# Minibinder substitutions against a Paralysiella testudinis protein

The target is the transferrin-binding protein-like solute binding protein of Paralysiella testudinis.

Target sequence: MSYARYGVVKVDGNPIVFAQGNLSTDTPTTGKATYEGLSVHVAGSAAPITGDSRFDVDFGAKKLIGVVGVAGGGIELSADITGNTFSGTHQISGVQTQGAFYGPQAAELSGTYSNKAANYNGAFGAVKQP

Starting binder sequence: MKKIEVEIKDGIIKMEIDGEVALFIAGVSEKQAEKVVKFLLKNGFEEKDGKLVQKKNKLSPEEIIKEIMKLLQ

Co-folded model of the target and the binder:
Amino acid sequence: MSYARYGVVKVDGNPIVFAQGNLSTDTPTTGKATYEGLSVHVAGSAAPITGDSRFDVDFGAKKLIGVVGVAGGGIELSADITGNTFSGTHQISGVQTQGAFYGPQAAELSGTYSNKAANYNGAFGAVKQP
Amino acid sequence: MKKIEVEIKDGIIKMEIDGEVALFIAGVSEKQAEKVVKFLLKNGFEEKDGKLVQKKNKLSPEEIIKEIMKLLQ
């Protein structure tokens, strides 16, 4: 990735997930795109694990649906787009997602998710596919 | 003295303190990775077995994390 970075900090037993970078200022308001990339997942006191990520983005409808890969499965993410950022709560699992688009014409996306009831957090970063 | 190790590989920076992950960053460019390696080598780290290991306690874990994050902006 060229515009966004993501990860986790855990100095005092409590993991803090993050995403940052050069925020998009010209995020599309129409059309659709697919993004593919990676993720990092932290459950309880376990060591962080990496996975893949995939996002289907509808800029016209202002909707984002994603999946981050976790050992033998996946976590579905759902968000609404506001300007250059997105946030939402998945209706079934309650997982909360927040993030942003980065680089020119939303070249990249990155964000975090959390589920307090299930005691996990994560971060993701993905690149727009042709 | 706690054992601090940093591995920088495939766009990922991972720092461990006594075998426990304290920092994990992905999406790191090759240029940014080079900056982090240079910073660590100048600040008491040495290369060993594909990792950077703290040999001189010049910086706290918090200071190392802060400087790494600053180098990635």

Every structure and effect here is a computational prediction, and nothing was measured in the lab.

## Step 1: L23F

The complex with the binder bearing L23F is likely looser than with the reference, the best design so far and for now the starting binder. In the binder's third strand, L23 only grazes target V8 and V9. The larger F23 reaches target F18, but the binder shifts and its L72 loses a backbone hydrogen bond to target R5. The ring may not fit without displacing the binder, and it is dropped.

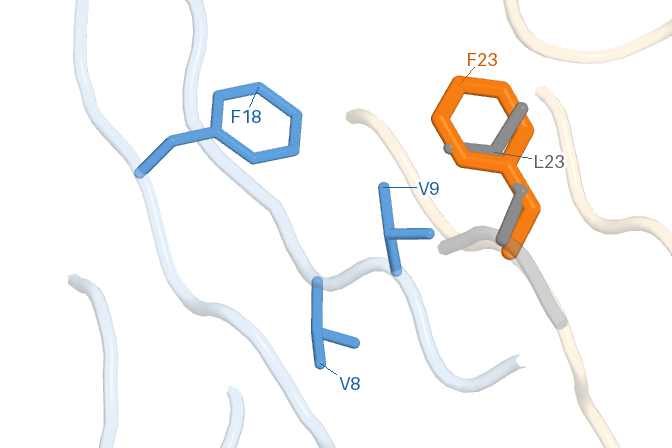
Close-up of L23F near target V8, V9 and F18, with the old side chain gray, the new one orange and target residues blue. These views use one predicted model apiece and draw its polar contacts as dashes; the description keeps to bonds found in a majority of the models.

## Step 2: E20D, A22R, I25Y, M69N

With E20D, A22R, I25Y and M69N, the binder is predicted to bind less readily. It docks differently: the backbone of residue 22 pairs with target G21 instead of K10, D20 meets target L23, and Y25 lies against target I16 as well as F18. In the second helix, polar N69 loses methionine's contact with target F18. No single substitution can be blamed, and none is kept.

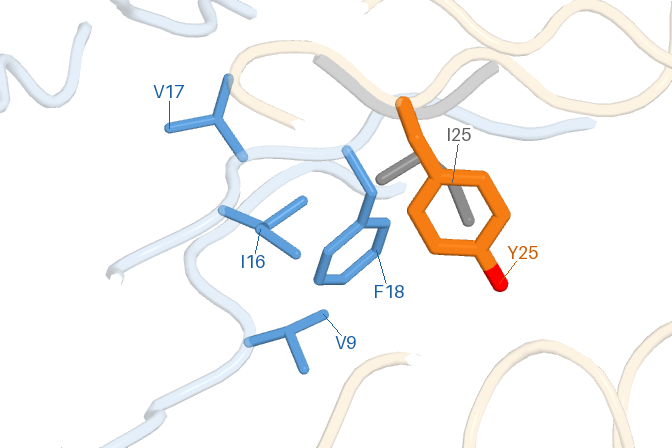
I25Y near target V9, I16, V17 and F18, with the old binder laid onto the new pose.

## Step 3: L23I, F24H, I25V, Q32N

Together, L23I, F24H, I25V and Q32N reduce predicted affinity and are discarded. Binder F24 rests on target V40 and T50, whereas the smaller, more polar H24 retains V40 and the backbone bond to V8 but loses T50. I23 and V25 make much the same contacts as before. The binder shifts, N32 gives up a faint contact with target R5, and binder E62 leaves target V11.

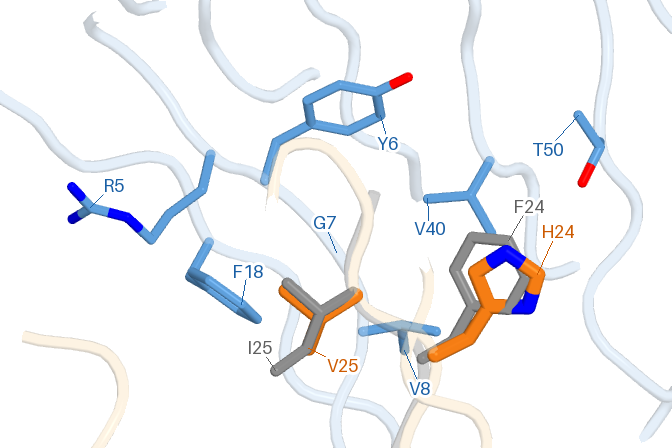
F24H and I25V near target R5, V8, F18, V40 and T50.

## Step 4: V21I, L23Y, G27N, M69N

The complex carrying V21I, L23Y, G27N and M69N is likely much looser, so the reference stands. The variant cannot be placed with confidence. In the reference, V21 and M69 make nonpolar contacts with target P48 and F18, and loop residue G27 skims target M1, A4, R5 and Y6. Crowding or lost hydrophobic contact could be responsible.

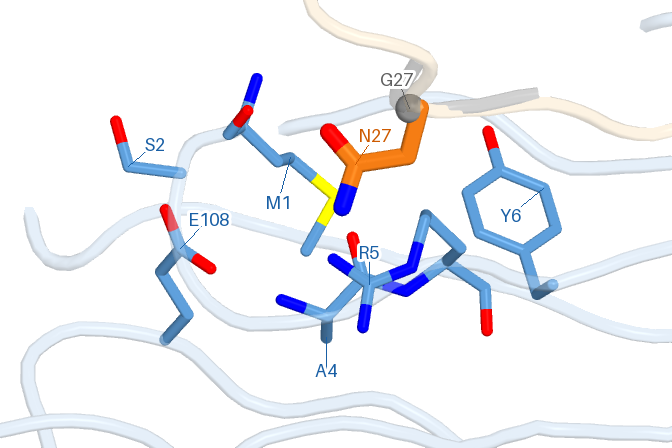
G27N near target M1, A4, R5 and Y6, with the variant laid onto the earlier pose.

## Step 5: A22S

With A22S, the binder is expected to bind less readily. The backbone bond between A22 and target K10 disappears, and in a different pose S22 only brushes target A19, Q20, G21 and Y102. Serine could form the same backbone bond, so the contacts leave the move unexplained. Alanine stays.

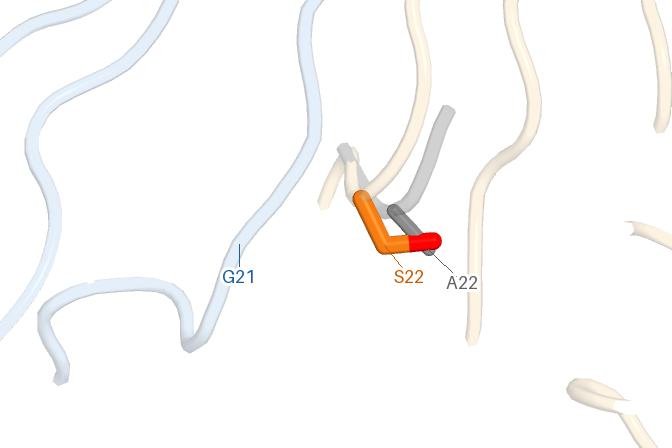
A22S near target G21, with the old binder laid onto the new pose.

## Step 6: I25E

The I25E substitution sharply reduces predicted affinity and is dropped. Binder I25 sits against the ring of target F18, while the glutamate variant has no reliable placement. Burying a carboxylate against that nonpolar surface probably costs too much.

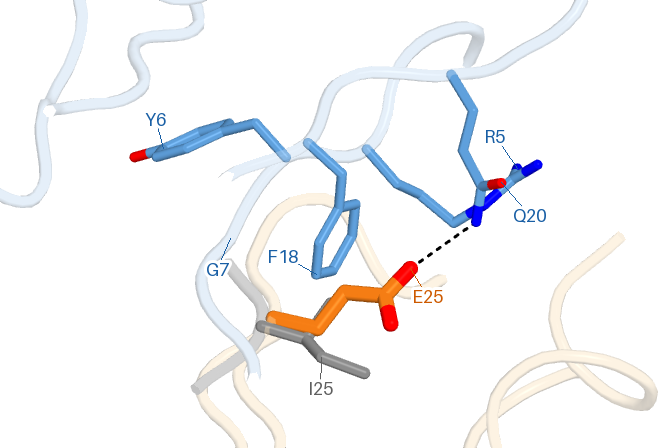
I25E near target R5, F18 and Q20.

## Step 7: E20Y, A22D, M69T, L72Q

The complex bearing E20Y, A22D, M69T and L72Q is likely far looser, and the reference is unchanged. No dependable pose emerges. E20 has no steady contact in the reference, but A22, M69 and L72 engage target K10, F18 and R5. All three become charged or polar, plausibly disturbing the interface or the binder's own fold.

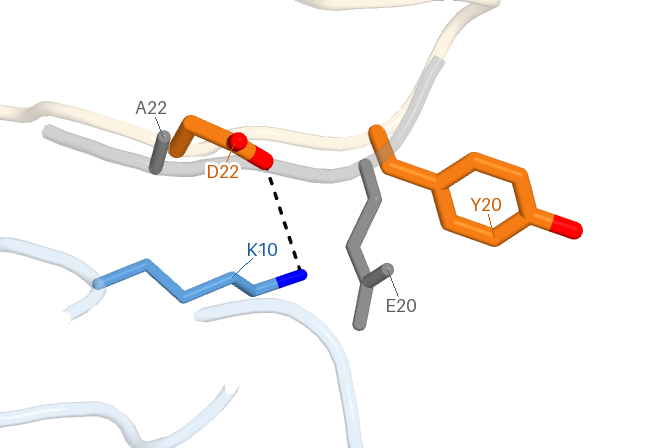
A22D and E20Y near target K10.

## Step 8: E20Q, A22M, F24L, M69F

With E20Q, A22M, F24L and M69F, the binder is predicted to bind less readily. Yet L24 and F69 preserve their predecessors' contacts, M22 adds packing against target K10, and Q20 stays clear of the target. Only the contact between binder E62 and target V11 is lost, which hardly explains the result. The set is discarded.

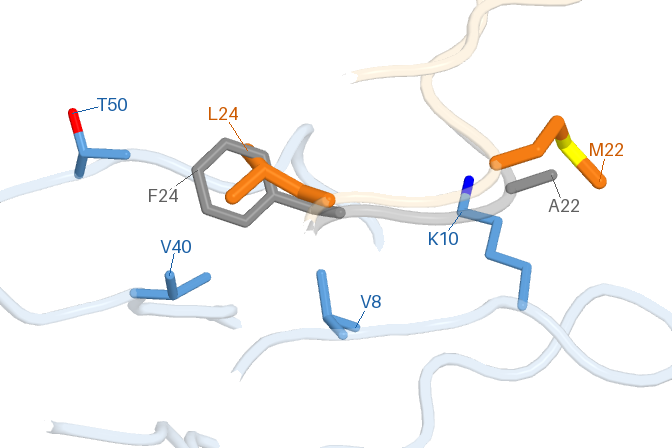
F24L and A22M near target V8, K10, V40 and T50.

## Step 9: V21P, L23S, G27F, I64L

The V21P, L23S, G27F and I64L substitutions reduce modelled affinity and are not kept. The strand slips by one residue: binder positions 23, 25 and 27 take over the backbone bonds to target K10, V8 and Y6 from 22, 24 and 26. F27 covers target Y6, L38, V40 and T50, but binder F24 leaves V40 and P21 loses target P48. Position 64 remains out of contact.

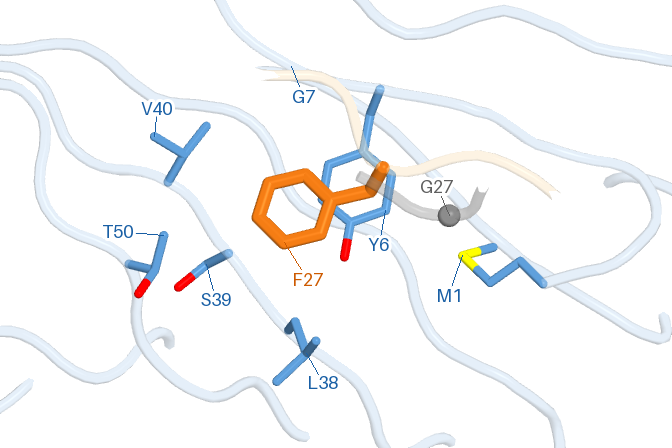
G27F near target Y6, L38, V40 and T50.

## Step 10: F24Y

The complex with the F24Y binder is likely tighter, and this design becomes the reference. Like phenylalanine, Y24 bonds through its backbone to target V8 and rests on V40 and T50. The added hydroxyl has no identified partner, so the contacts do not account for the gain.

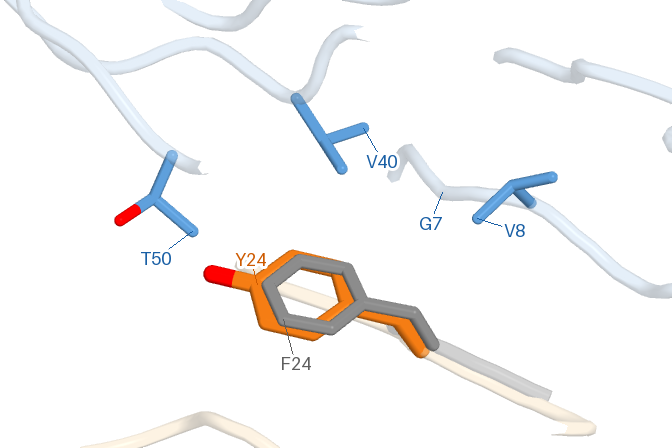
F24Y near target V8, V40 and T50.

## Step 11: A26V

With A26V, the binder is expected to bind less readily, so alanine stays. Both residues form a backbone bond with target Y6 and lie against it. Valine's branching may add bulk close to the backbone without reaching new surface, although the contacts show no difference.

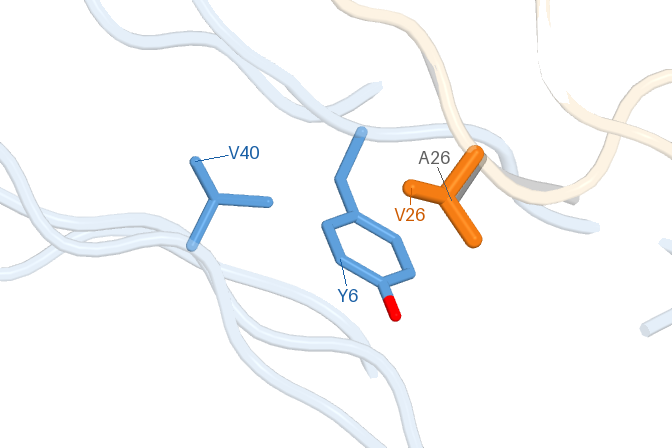
A26V near target Y6 and V40.

## Step 12: L23V, Y24F, A26V, I65V

Combining L23V, Y24F, A26V and I65V greatly reduces predicted affinity, and none is adopted. In the reference, L23 and the second helix's I65 both press on target V9. The shorter valines give up that packing, the binder shifts, and F24 retains target T50 but not V40. V26 still meets target Y6, though it is already unfavorable alone.

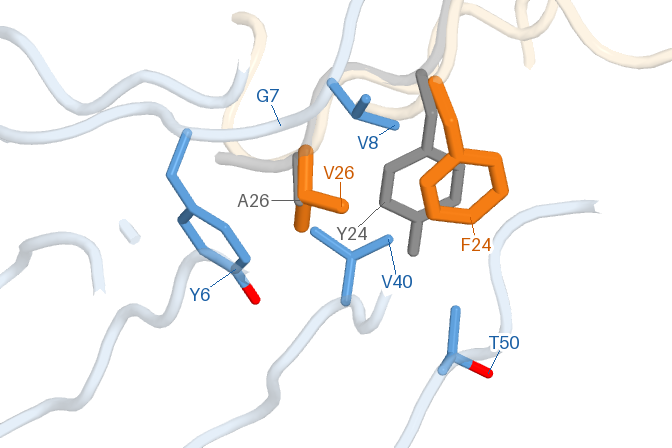
Y24F and A26V near target Y6, V8, V40 and T50.

## Step 13: A26F

The complex with the A26F binder is likely tighter, making it the new reference. Alanine reaches only target Y6, while F26 keeps that backbone bond and spreads over Y6, L38, V40 and T50. Burying this largely nonpolar patch probably outweighs binder Y24's loss of contact with V40.

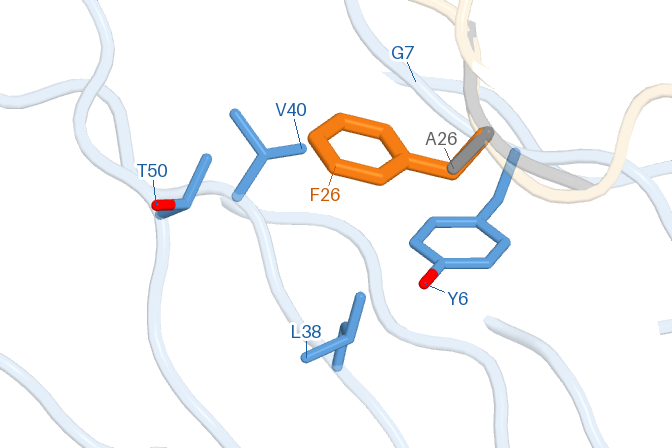
A26F near target Y6, L38, V40 and T50.

## Step 14: F26Y, G27E, V28S, I65N

With F26Y, G27E, V28S and I65N, the binder is predicted to bind far less readily, and the reference stands. Its placement is too uncertain to give contacts. Every change adds polarity: on F26's patch, in the loop beside target R5, and where I65 meets target V9. Their individual effects cannot be separated.

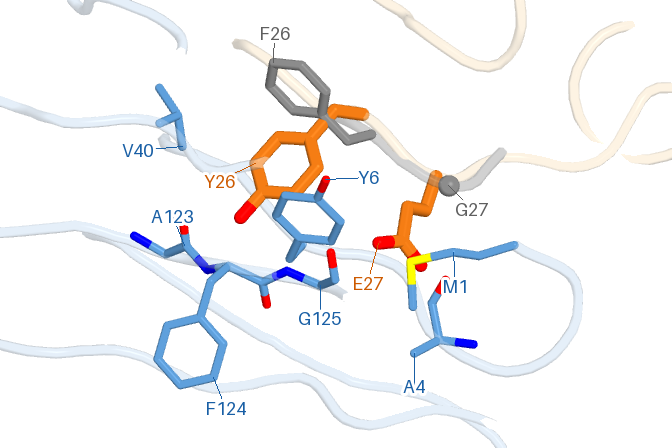
F26Y and G27E near target M1, A4, Y6 and V40, with the variant laid onto the earlier pose.

## Step 15: I25V

The I25V substitution is about neutral for predicted affinity and is not adopted here. Valine still meets target F18, although binder L23 loses its packing on target V9. A smaller branched hydrophobe seems sufficient at this position.

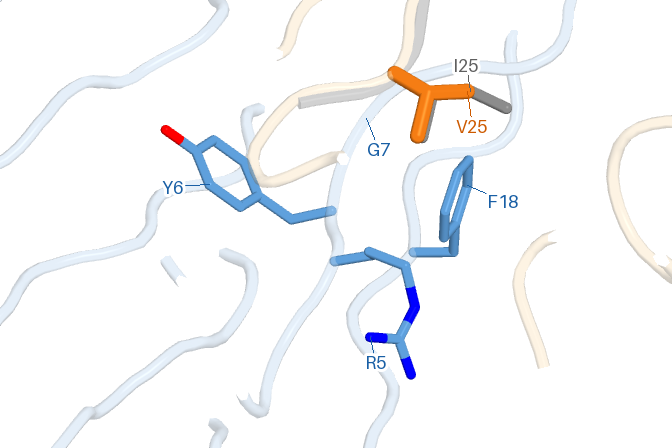
I25V near target R5, Y6 and F18.

## Step 16: N57D

The complex bearing N57D is likely no different from the reference, which is retained. Neither residue at this loop position steadily touches the target, so the added charge presumably has little to act on.

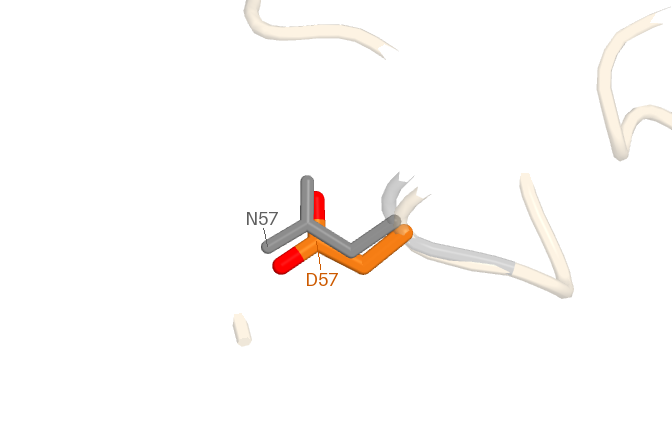
N57D, with no target residue near enough to be drawn.

## Step 17: F26D

With F26D, the binder is expected to bind much less readily, so phenylalanine stays. D26 keeps the backbone bond to target Y6 and adds another hydrogen bond to it, but abandons L38, V40 and T50. Binder Y24 regains target V40 and L72 packs against target R5, while L23 loses target V9. A hydrogen bond appears a poor trade for the ring's nonpolar coverage.

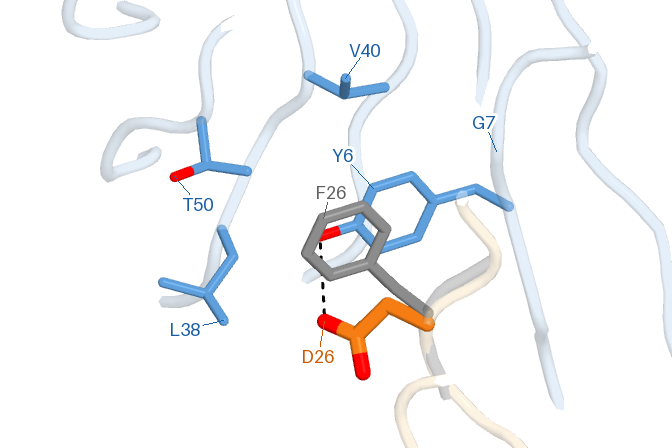
F26D near target Y6, L38, V40 and T50.

## Step 18: Y24F, I25V, S29T, K66E

Together, Y24F, I25V, S29T and K66E enhance predicted affinity and are carried forward. F24 rests on target V40 where Y24 met T50, and V25 contacts target R5 as well as F18. Loop residue T29 lightly touches target M1 and S2, while position 66 stays out of contact. No one substitution can be credited, since I25V alone is neutral and tyrosine is preferred at 24 before F26 is present.

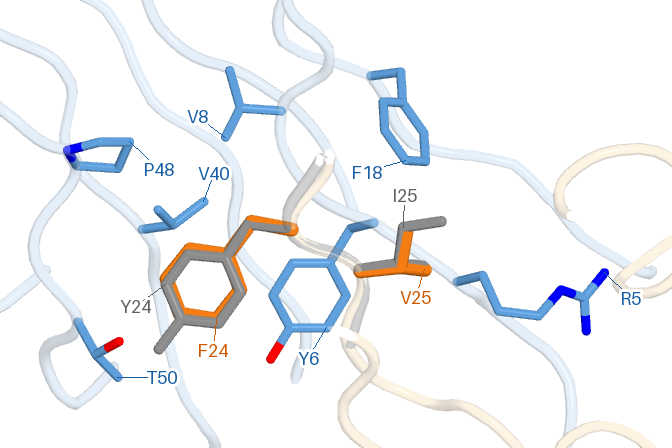
Y24F and I25V near target R5, V8, F18, V40 and T50.

## Final design

The step 18 design is the best overall, with a confidently modelled interface and far stronger predicted binding than the start. Its net substitutions are I25V, A26F, S29T and K66E.

Final binder sequence: MKKIEVEIKDGIIKMEIDGEVALFVFGVTEKQAEKVVKFLLKNGFEEKDGKLVQKKNKLSPEEIIEEIMKLLQ

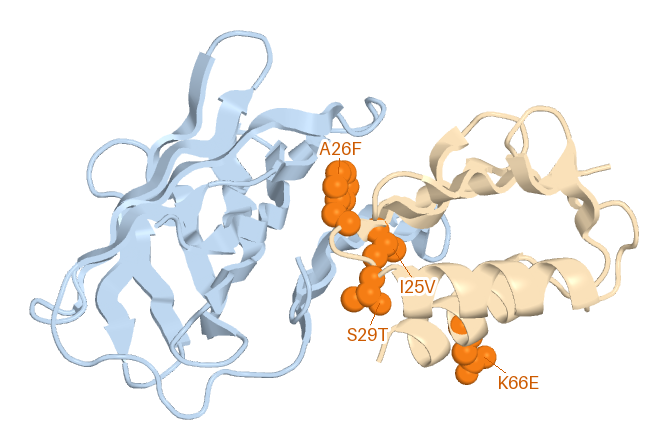
The final complex, with the target pale blue, the binder pale orange and side chains that differ from the start as orange spheres.

## What this target wants

The predictions favor a binder strand paired with the target's first strand, with backbone bonds from binder 22, 24 and 26 to target K10, V8 and Y6. On one face, position 26 does best with phenylalanine, covering target Y6, L38, V40 and T50, beside phenylalanine or tyrosine at 24 and alanine at 22.

On the other face, the favored side chains are aliphatic: L23 and I65 against target V9, and isoleucine or valine at 25 with M69 against target F18. At the edges of the final model, binder V21 meets target P48, E20 forms a salt bridge with target K10, and L72's backbone bonds to target R5.

The predictions argue against acidic residues at binder 25 or 26, valine at 26, serine at 22 and phenylalanine at 23. Polar replacements at 65 and 69 and substitutions at G27 also fare poorly, though they are only tested alongside other changes.